# Side-chain changes at an antibody interface with a putative endonuclease

The target was a putative restriction endonuclease domain-containing protein from Cyanobacteriota.

Target sequence: MGNTYTTGFPQHINMSFFLRLPWPEGEPHAYCSHESAEYLADLLGKRAAIRQAKPITLPNDSEPEPDIAIVQRLGREYREHHPYPENIFWLIEYANSSLEKDLERKSKIYAEAGILEYWVVNLKKLHLVVFREILDGEYATKLTLTAGTIQPLAFPDISIAVEQIINS

Starting antibody Fv, numbered sequentially along each chain: VH: EVKLEESGGGLVQPGGSMKLSCVASGFTSNEYSINWVRQSPEKGLEWVAEIYKLGDSSVTYYAESVKGRFTISSDKSKRSVYLQMNNLRAEDTGIYFCSLEIGEDSYWGQGTLVTVSS VL: QAVVTQESALTTSPGETVTLTCRSSTGAVTDSNYANWVQEKPDHLFTGLIGGTDERNPGVPARFSGSLIGDKAALTITGAQTDDEAIYFCALWFSSVWVFGGGTKLTVL

Predicted starting complex, target first:
Amino acid sequence: MGNTYTTGFPQHINMSFFLRLPWPEGEPHAYCSHESAEYLADLLGKRAAIRQAKPITLPNDSEPEPDIAIVQRLGREYREHHPYPENIFWLIEYANSSLEKDLERKSKIYAEAGILEYWVVNLKKLHLVVFREILDGEYATKLTLTAGTIQPLAFPDISIAVEQIINS
Amino acid sequence: EVKLEESGGGLVQPGGSMKLSCVASGFTSNEYSINWVRQSPEKGLEWVAEIYKLGDSSVTYYAESVKGRFTISSDKSKRSVYLQMNNLRAEDTGIYFCSLEIGEDSYWGQGTLVTVSS
Amino acid sequence: QAVVTQESALTTSPGETVTLTCRSSTGAVTDSNYANWVQEKPDHLFTGLIGGTDERNPGVPARFSGSLIGDKAALTITGAQTDDEAIYFCALWFSSVWVFGGGTKLTVL
């Protein structure tokens, strides 16, 4: 909370600890993921916890580390376990080389695990892919967005600007 | 530093079975694919099967020519991927390579020869 | 079943630019086919060159570049060298399968 939002990332007070340079132009994945997490934290406030590149626990005990996990705010309970699918509102992943086949493969894993909503930002094509509605272990709904707003399933009253997620 | 080593090839009669192994090391990503690709004089390179890994989760894909006969699997503790080949046919003869795909990058092993002949 | 077609052979000279192409029987090659280029040198030594149409693998010289040209995927070698003599394969993704082309034998004289 205290160290991330409204700090003006990426600016000349940056994470390049060896050099006092502007934000590195060659790290769009890290920049976009971080900016999106701050934007979502401002929108959601106390209604969710935002986890960046931290483990979640799937039913088969695998522990992937999605770029952003929007989860129930359970505080100290997460000292005892990582978020399970029932704790997760949705996941966001950024892909510098997001291939459609990789999106299909990863989406199948998350759908089988019971993750109700999954977003992929394609940094090469500059669009947002939204996976929803699990049927027979697969997402039955796939949206591809380049602009406008979208409301996450868990927070239908929250309008998220697509351009803020793909251009952050 | 990425290292792939195939093994398990040899001579087998039509209708027989064989299990190939691929040991993959020298990388740290928890998201990657292992592909089996075979090479023969008649058909050149032919993709056979793929296992996509995300941590302990996986998704598999197969070429139509091997569907129902071949099964790709993995054993994380042994850093190994396997290709179980059943009901082998003469057209399955070739050099079988495993290839590791991480993002857009691919790495190839040296191959293991499978000969299906009576 | 998709068929992927490449030139069977091409000849170039050191220092020249050569372009190898990769065509799909199902229509124009796009970024959704994730064209891959692989080099084979003698004794079945395979080296990945390009993935995802235009992404160079680590350690691959900058003279190798991938692109889409017209309806085809292309591998361009800018300033060919004698040790670029090899067989070059492309592979295209079709929803759930990879299909390899027949390979192009590049001779550098």

All structures and outcomes described here were computed, and none was tested by experiment.

## Trial 1. Heavy Ser57→Leu

Heavy Ser57, in CDR-H2, hydrogen-bonded to target Asn60 and Ser62 and lay against Ile109. The predicted outcome of Ser57→Leu, relative to the starting parent sequence, was a loss in binding. The variant could not be placed reliably on the target, perhaps because a leucine side chain cannot form those hydrogen bonds.

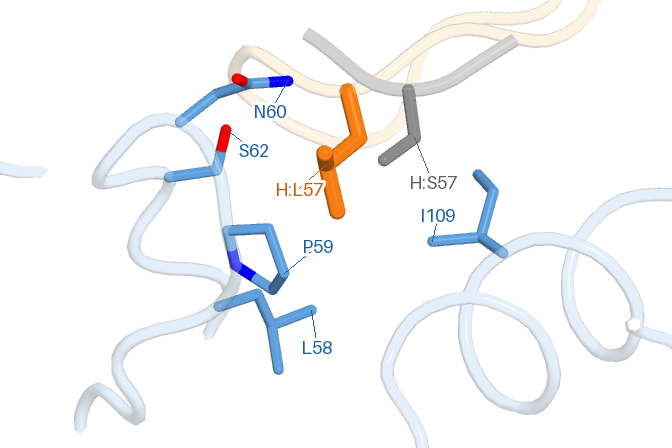
Heavy Ser57→Leu, old side chain gray and new orange, with target Leu58, Pro59, Asn60, Ser62 and Ile109 in blue. Each close-up shows one of several predicted models, with close polar atoms joined by dashes; only those that persist from model to model count as bonds in the text.

## Trial 2. Light Asp31→Arg

Light Asp31, in CDR-L1, grazed target Lys125. The arginine variant showed a loss in computed affinity. No dependable binding geometry emerged, but reversing the charge beside a lysine may have turned weak attraction into repulsion.

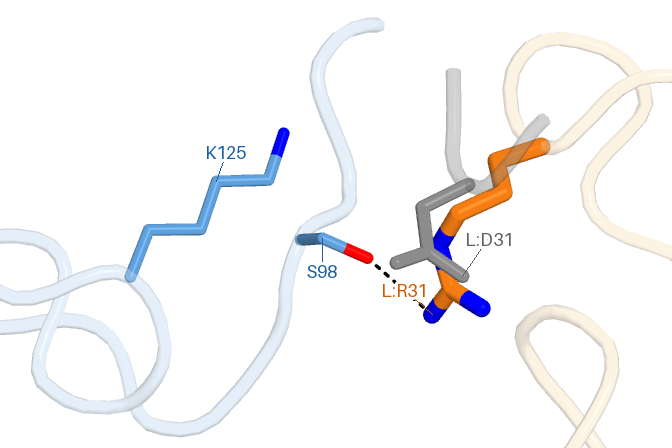
Light Asp31→Arg with target Ser98 and Lys125.

## Trial 3. Heavy Glu101→Leu + heavy Gly103→Glu

In CDR-H3, heavy Glu101 formed a salt bridge with target Lys101, while heavy Gly103 had no lasting contact. After both changes, predicted affinity was lower. The bound arrangement was uncertain, and the loss could not be assigned to either change.

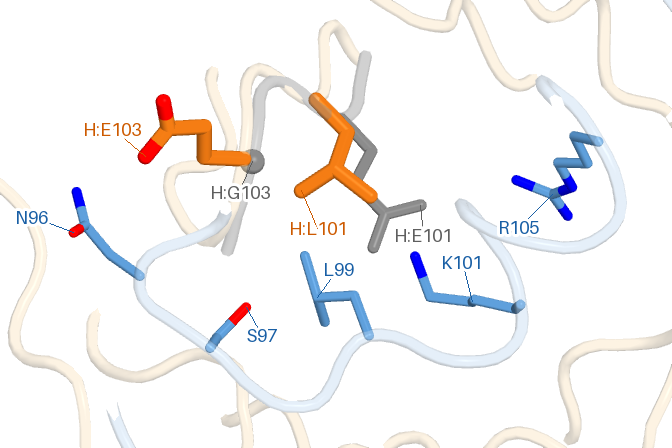
Heavy Glu101→Leu + Gly103→Glu with target Asn96, Ser97, Leu99, Lys101 and Arg105.

## Trial 4. Heavy Gly55→Arg

Heavy Gly55, in CDR-H2, made no consistent contact. The modelled arginine variant seemed to bind about as strongly as the parent sequence and was not kept. Arginine lay along target Glu63, Pro64 and Glu65, hydrogen-bonding to the Glu63 backbone and forming a salt bridge with Glu65. The cost of desolvating and ordering a long side chain may have cancelled these contacts.

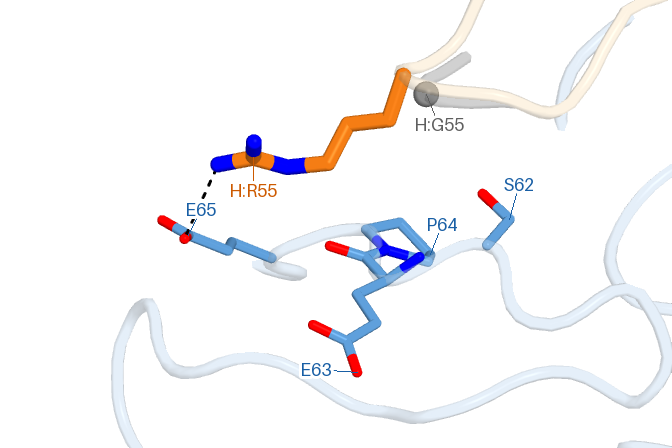
Heavy Gly55→Arg with target Ser62, Glu63, Pro64 and Glu65.

## Trial 5. Light Tyr34→Asp + light Trp98→Asp

Light Tyr34, in CDR-L1, rested on target Leu99 and Glu100 and hydrogen-bonded to the Glu100 backbone. Light Trp98, in CDR-L3, lay against target Lys101. Judged against the parent sequence, the pair conferred greatly improved predicted binding, and both changes were carried forward.

Light Asp34 preserved the tyrosine's contacts and added a hydrogen bond to the target Lys101 backbone, while light Asp98 formed a salt bridge with that lysine. Elsewhere, heavy Glu104 gained a hydrogen bond to the target Ser98 backbone. Carboxylates plausibly suited this spot because target Glu100 and Lys101 began a helix, where backbone NH groups lack partners within the helix. Neither change could be credited alone.

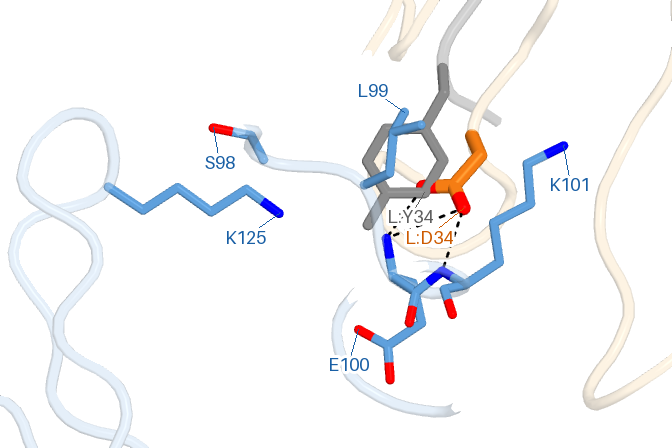
Light Tyr34→Asp with target Ser98, Leu99, Glu100, Lys101 and Lys125.

## Trial 6. Heavy Ser57→Phe

Heavy Ser57 still hydrogen-bonded to target Asn60 and Ser62 and touched Ile109. With phenylalanine in place, predicted binding fell. The ring contacted those residues and target Leu58 without hydrogen bonding, and heavy Val59 lost contact with target Lys108. A new salt bridge from light Asp31 to target Lys125 apparently did not compensate.

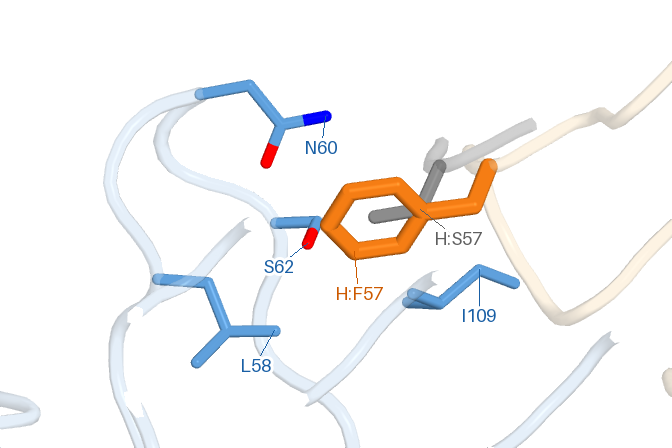
Heavy Ser57→Phe with target Leu58, Asn60, Ser62 and Ile109.

## Trial 7. Heavy Asp56→Ser

Heavy Asp56, in CDR-H2, leaned on target Ser62. The computed outcome of Asp56→Ser was essentially a tie, and the parent sequence stood. Serine only brushed target Ser62, suggesting that neither the closer contact nor the charge mattered much.

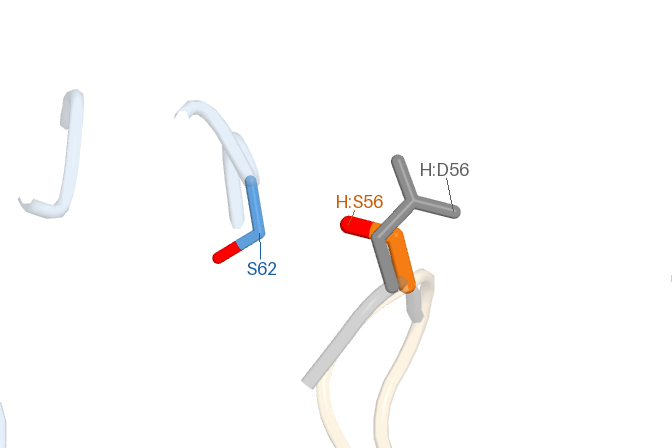
Heavy Asp56→Ser with target Ser62.

## Trial 8. Heavy Tyr52→Gln + light Asp54→Gln

Heavy Tyr52, in CDR-H2, lay across target Arg105 and Ile109, and light Asp54, in CDR-L2, formed a salt bridge with target Lys124. The double variant showed a large loss in predicted affinity and had no well-defined placement. Removing the aromatic surface, the charge or both could have been responsible.

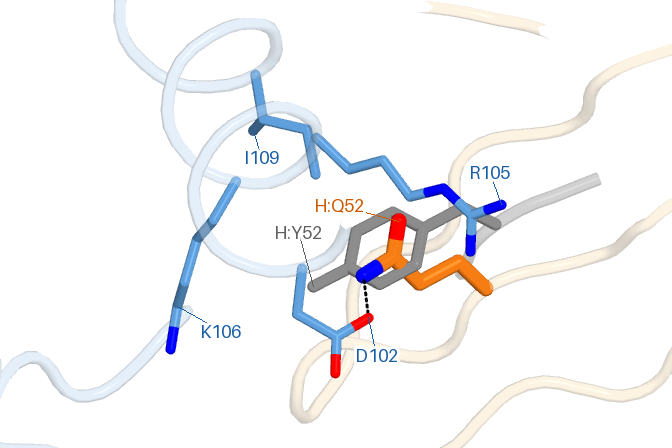
Heavy Tyr52→Gln with target Asp102, Arg105, Lys106 and Ile109.

## Trial 9. Heavy Tyr52→Asp + light Asp34→Thr

Heavy Tyr52 covered target Arg105 and Ile109, while light Asp34 touched target Leu99 and hydrogen-bonded to the backbone of Glu100 and Lys101. After these changes, computed affinity was much lower, and no trustworthy complex emerged. Both variants lacking heavy Tyr52 fared badly, hinting that its ring mattered, although each carried a second change.

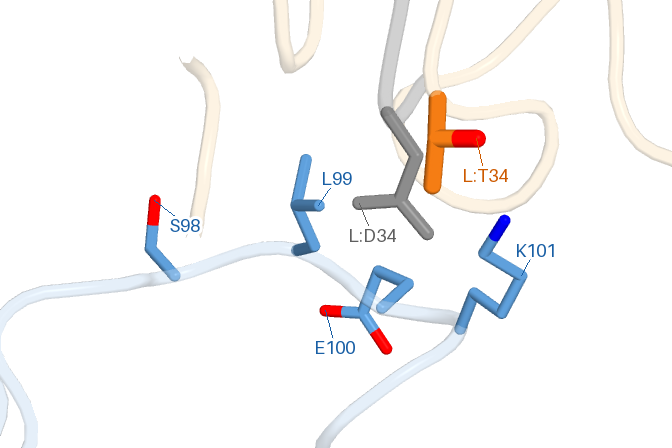
Light Asp34→Thr with target Ser98, Leu99, Glu100 and Lys101.

## Trial 10. Light Asp98→Glu

Light Asp98 paired with target Lys101. The glutamate variant was predicted to bind about as strongly as the parent sequence, which was retained. The salt bridge survived, so charge probably counted for more than side-chain length here.

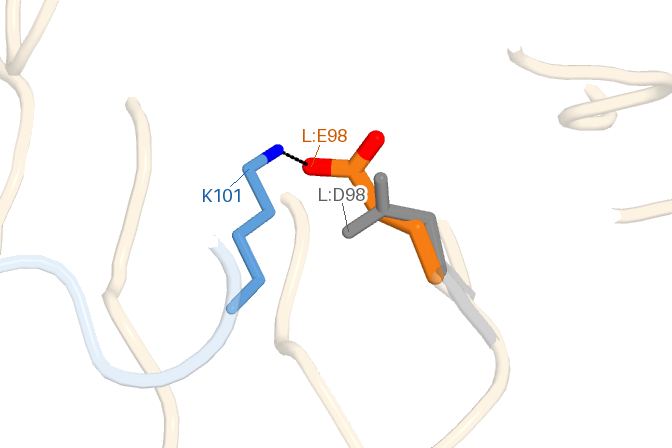
Light Asp98→Glu with target Lys101.

## Trial 11. Heavy Glu101→Tyr

Heavy Glu101 also formed a salt bridge with target Lys101. Judged against the parent sequence, Glu101→Tyr conferred improved predicted binding and was carried forward.

Tyrosine scarcely reached the lysine. Light Trp93 gained contact with target Arg105 but lost a hydrogen bond to target Glu104. An unfavorable approach of heavy Glu31 to target Asp102 disappeared, though that had brought no benefit in trial 10. The contacts did not clearly explain the gain; possibly a second acid was not worth desolvating once light Asp98 served the lysine.

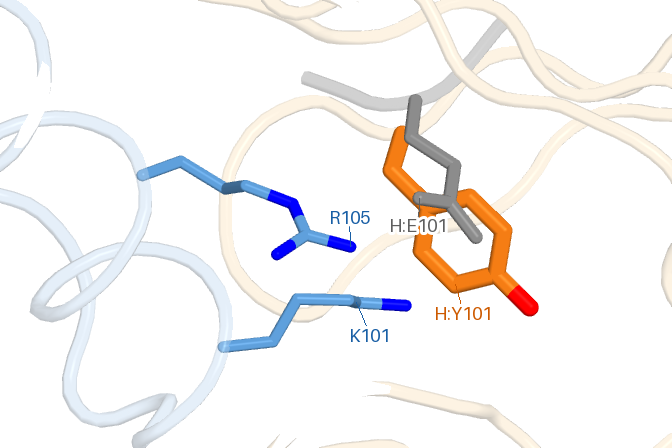
Heavy Glu101→Tyr with target Lys101 and Arg105.

## Trial 12. Heavy Tyr101→Glu + light Asp98→Trp

Heavy Tyr101 skimmed target Lys101, while light Asp98 paired with its charge. With both starting residues back in place, modelled binding fell. Heavy Glu101 recovered its salt bridge, and light Trp98 merely rested on the lysine. The result agreed with trial 11 but did not isolate the contribution of light Asp98.

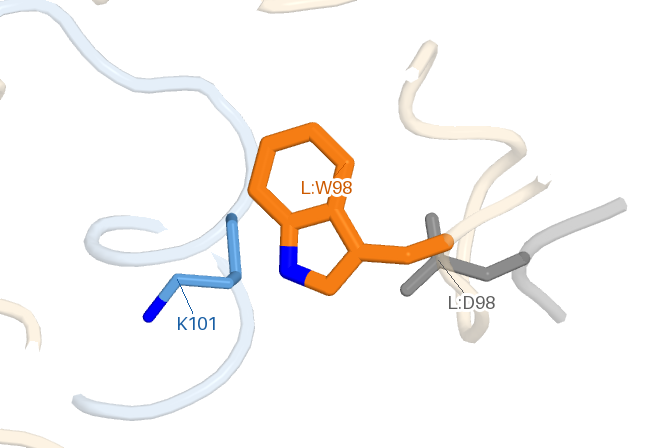
Light Asp98→Trp with target Lys101.

## Trial 13. Heavy Ser57→Phe

In the parent sequence carrying heavy Tyr101, heavy Ser57 retained its hydrogen bonds to target Asn60 and Ser62. The predicted outcome of Ser57→Phe here was a large loss. The ring again traded hydrogen bonds for packing, while heavy Glu50 and light Trp93 lost packing against target Arg105. Its bulk may have shifted the wider interface.

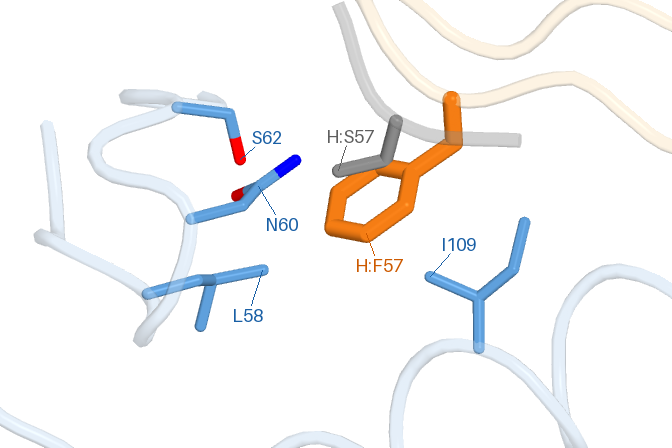
Heavy Ser57→Phe with target Leu58, Asn60, Ser62 and Ile109.

## Trial 14. Light Asp31→Tyr + light Trp93→His

Light Asp31 grazed target Lys125, and light Trp93, in CDR-L3, spanned target Glu100, Lys101 and Arg105. The variant showed a loss in computed affinity. Tyrosine remained peripheral, while histidine hydrogen-bonded to target Glu104 but no longer reached Arg105. The smaller ring may have covered the helix less well, though losing light Asp31 could also have contributed.

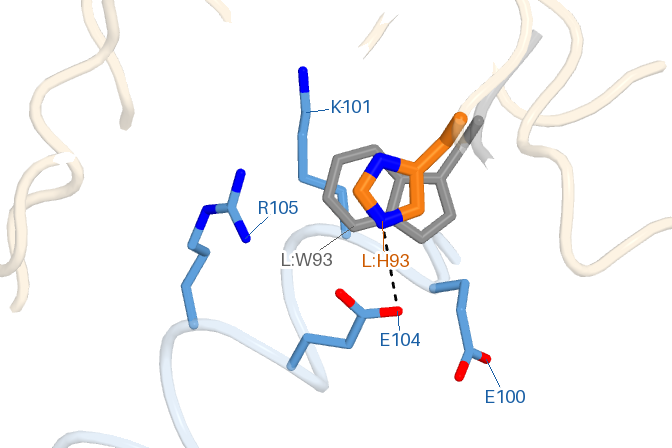
Light Trp93→His with target Glu100, Lys101, Glu104 and Arg105.

## Trial 15. Heavy Asp56→Ser + heavy Gly103→Glu

Heavy Asp56 lightly touched target Asn60 and Ser62, and heavy Gly103 brushed target Ser97, Leu99 and Asp102. After both changes, predicted affinity was far lower. Serine kept the faint contacts, whereas glutamate pressed against target Asn96 and Ser97. Since Asp56→Ser alone had been neutral in an earlier parent sequence, glutamate was the likelier cause, perhaps by crowding or stiffening the loop.

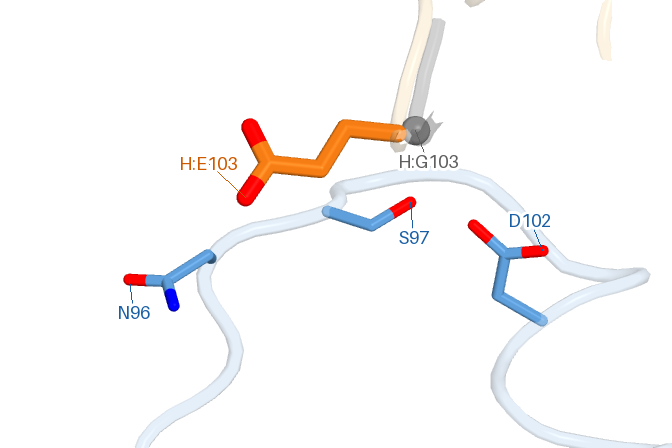
Heavy Gly103→Glu with target Asn96, Ser97 and Asp102.

## Trial 16. Heavy Ser57→Leu + light Gly52→Phe

Heavy Ser57 hydrogen-bonded to target Asn60 and Ser62, and light Gly52, in CDR-L2, just reached target Leu99. The modelled variant seemed to bind far less strongly than the parent sequence. Leucine met target Leu58, Pro59, Ser62 and Ile109 without hydrogen bonding, and phenylalanine met target Ser97, Leu99, Lys124 and Lys125. Heavy Glu104 gave up target Leu99 and the Ser98 backbone for a hydrogen bond to Ser97. Bulk at either site probably displaced better interactions than it supplied.

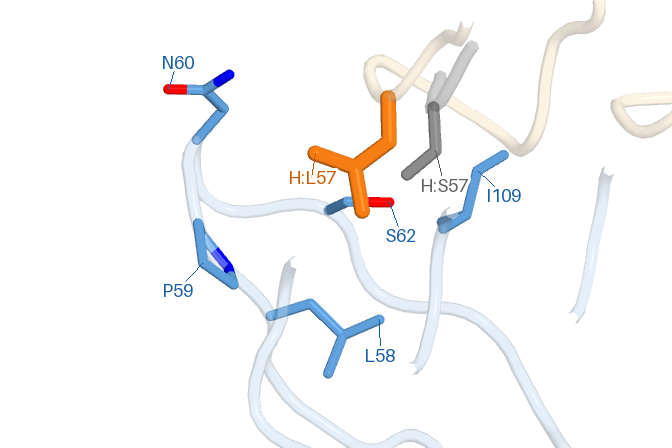
Heavy Ser57→Leu with target Leu58, Pro59, Asn60, Ser62 and Ile109.

## What the predictions favored

The best design came from trial 11. It carried heavy Glu101→Tyr + light Tyr34→Asp + light Trp98→Asp and was predicted to bind far better than the starting antibody.

Final sequence: VH: EVKLEESGGGLVQPGGSMKLSCVASGFTSNEYSINWVRQSPEKGLEWVAEIYKLGDSSVTYYAESVKGRFTISSDKSKRSVYLQMNNLRAEDTGIYFCSLYIGEDSYWGQGTLVTVSS VL: QAVVTQESALTTSPGETVTLTCRSSTGAVTDSNDANWVQEKPDHLFTGLIGGTDERNPGVPARFSGSLIGDKAALTITGAQTDDEAIYFCALWFSSVDVFGGGTKLTVL

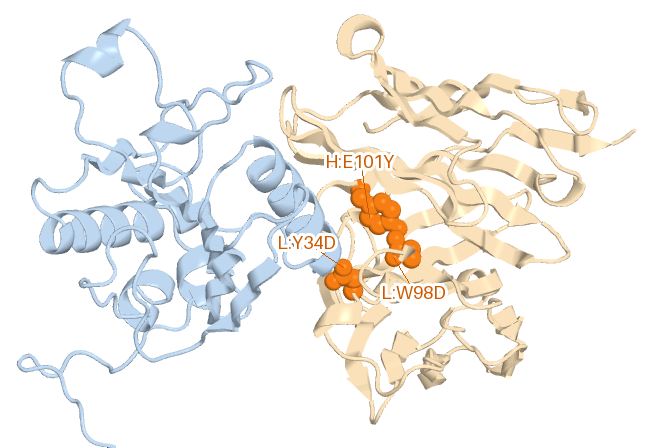
The final complex, target pale blue and binder pale orange, with side chains that differ from the start as orange spheres.

The predictions favored acids placed along the target's lysine- and arginine-rich helix: light Asp34 at its exposed backbone, aspartate or glutamate at light 98 for target Lys101, heavy Glu50 for target Arg105 and heavy Glu31 for target Lys106. At heavy 101, however, tyrosine was preferred to a further acid. Aromatic and aliphatic side chains covered the same helix, notably light Trp93 and heavy Tyr52, Leu54, Val59 and Tyr61.

At the neighboring target loops, the models favored a small hydrogen-bonding serine at heavy 57, with heavy Glu104 holding target Ser98 and light Glu55 pairing with target Lys124. They argued against bulky hydrophobic residues at heavy 57 and arginine at light 31. Less directly, through paired changes, they discouraged enlarging heavy Gly103 or light Gly52 and replacing heavy Tyr52 or light Trp93. Added contacts alone did not ensure better predicted binding.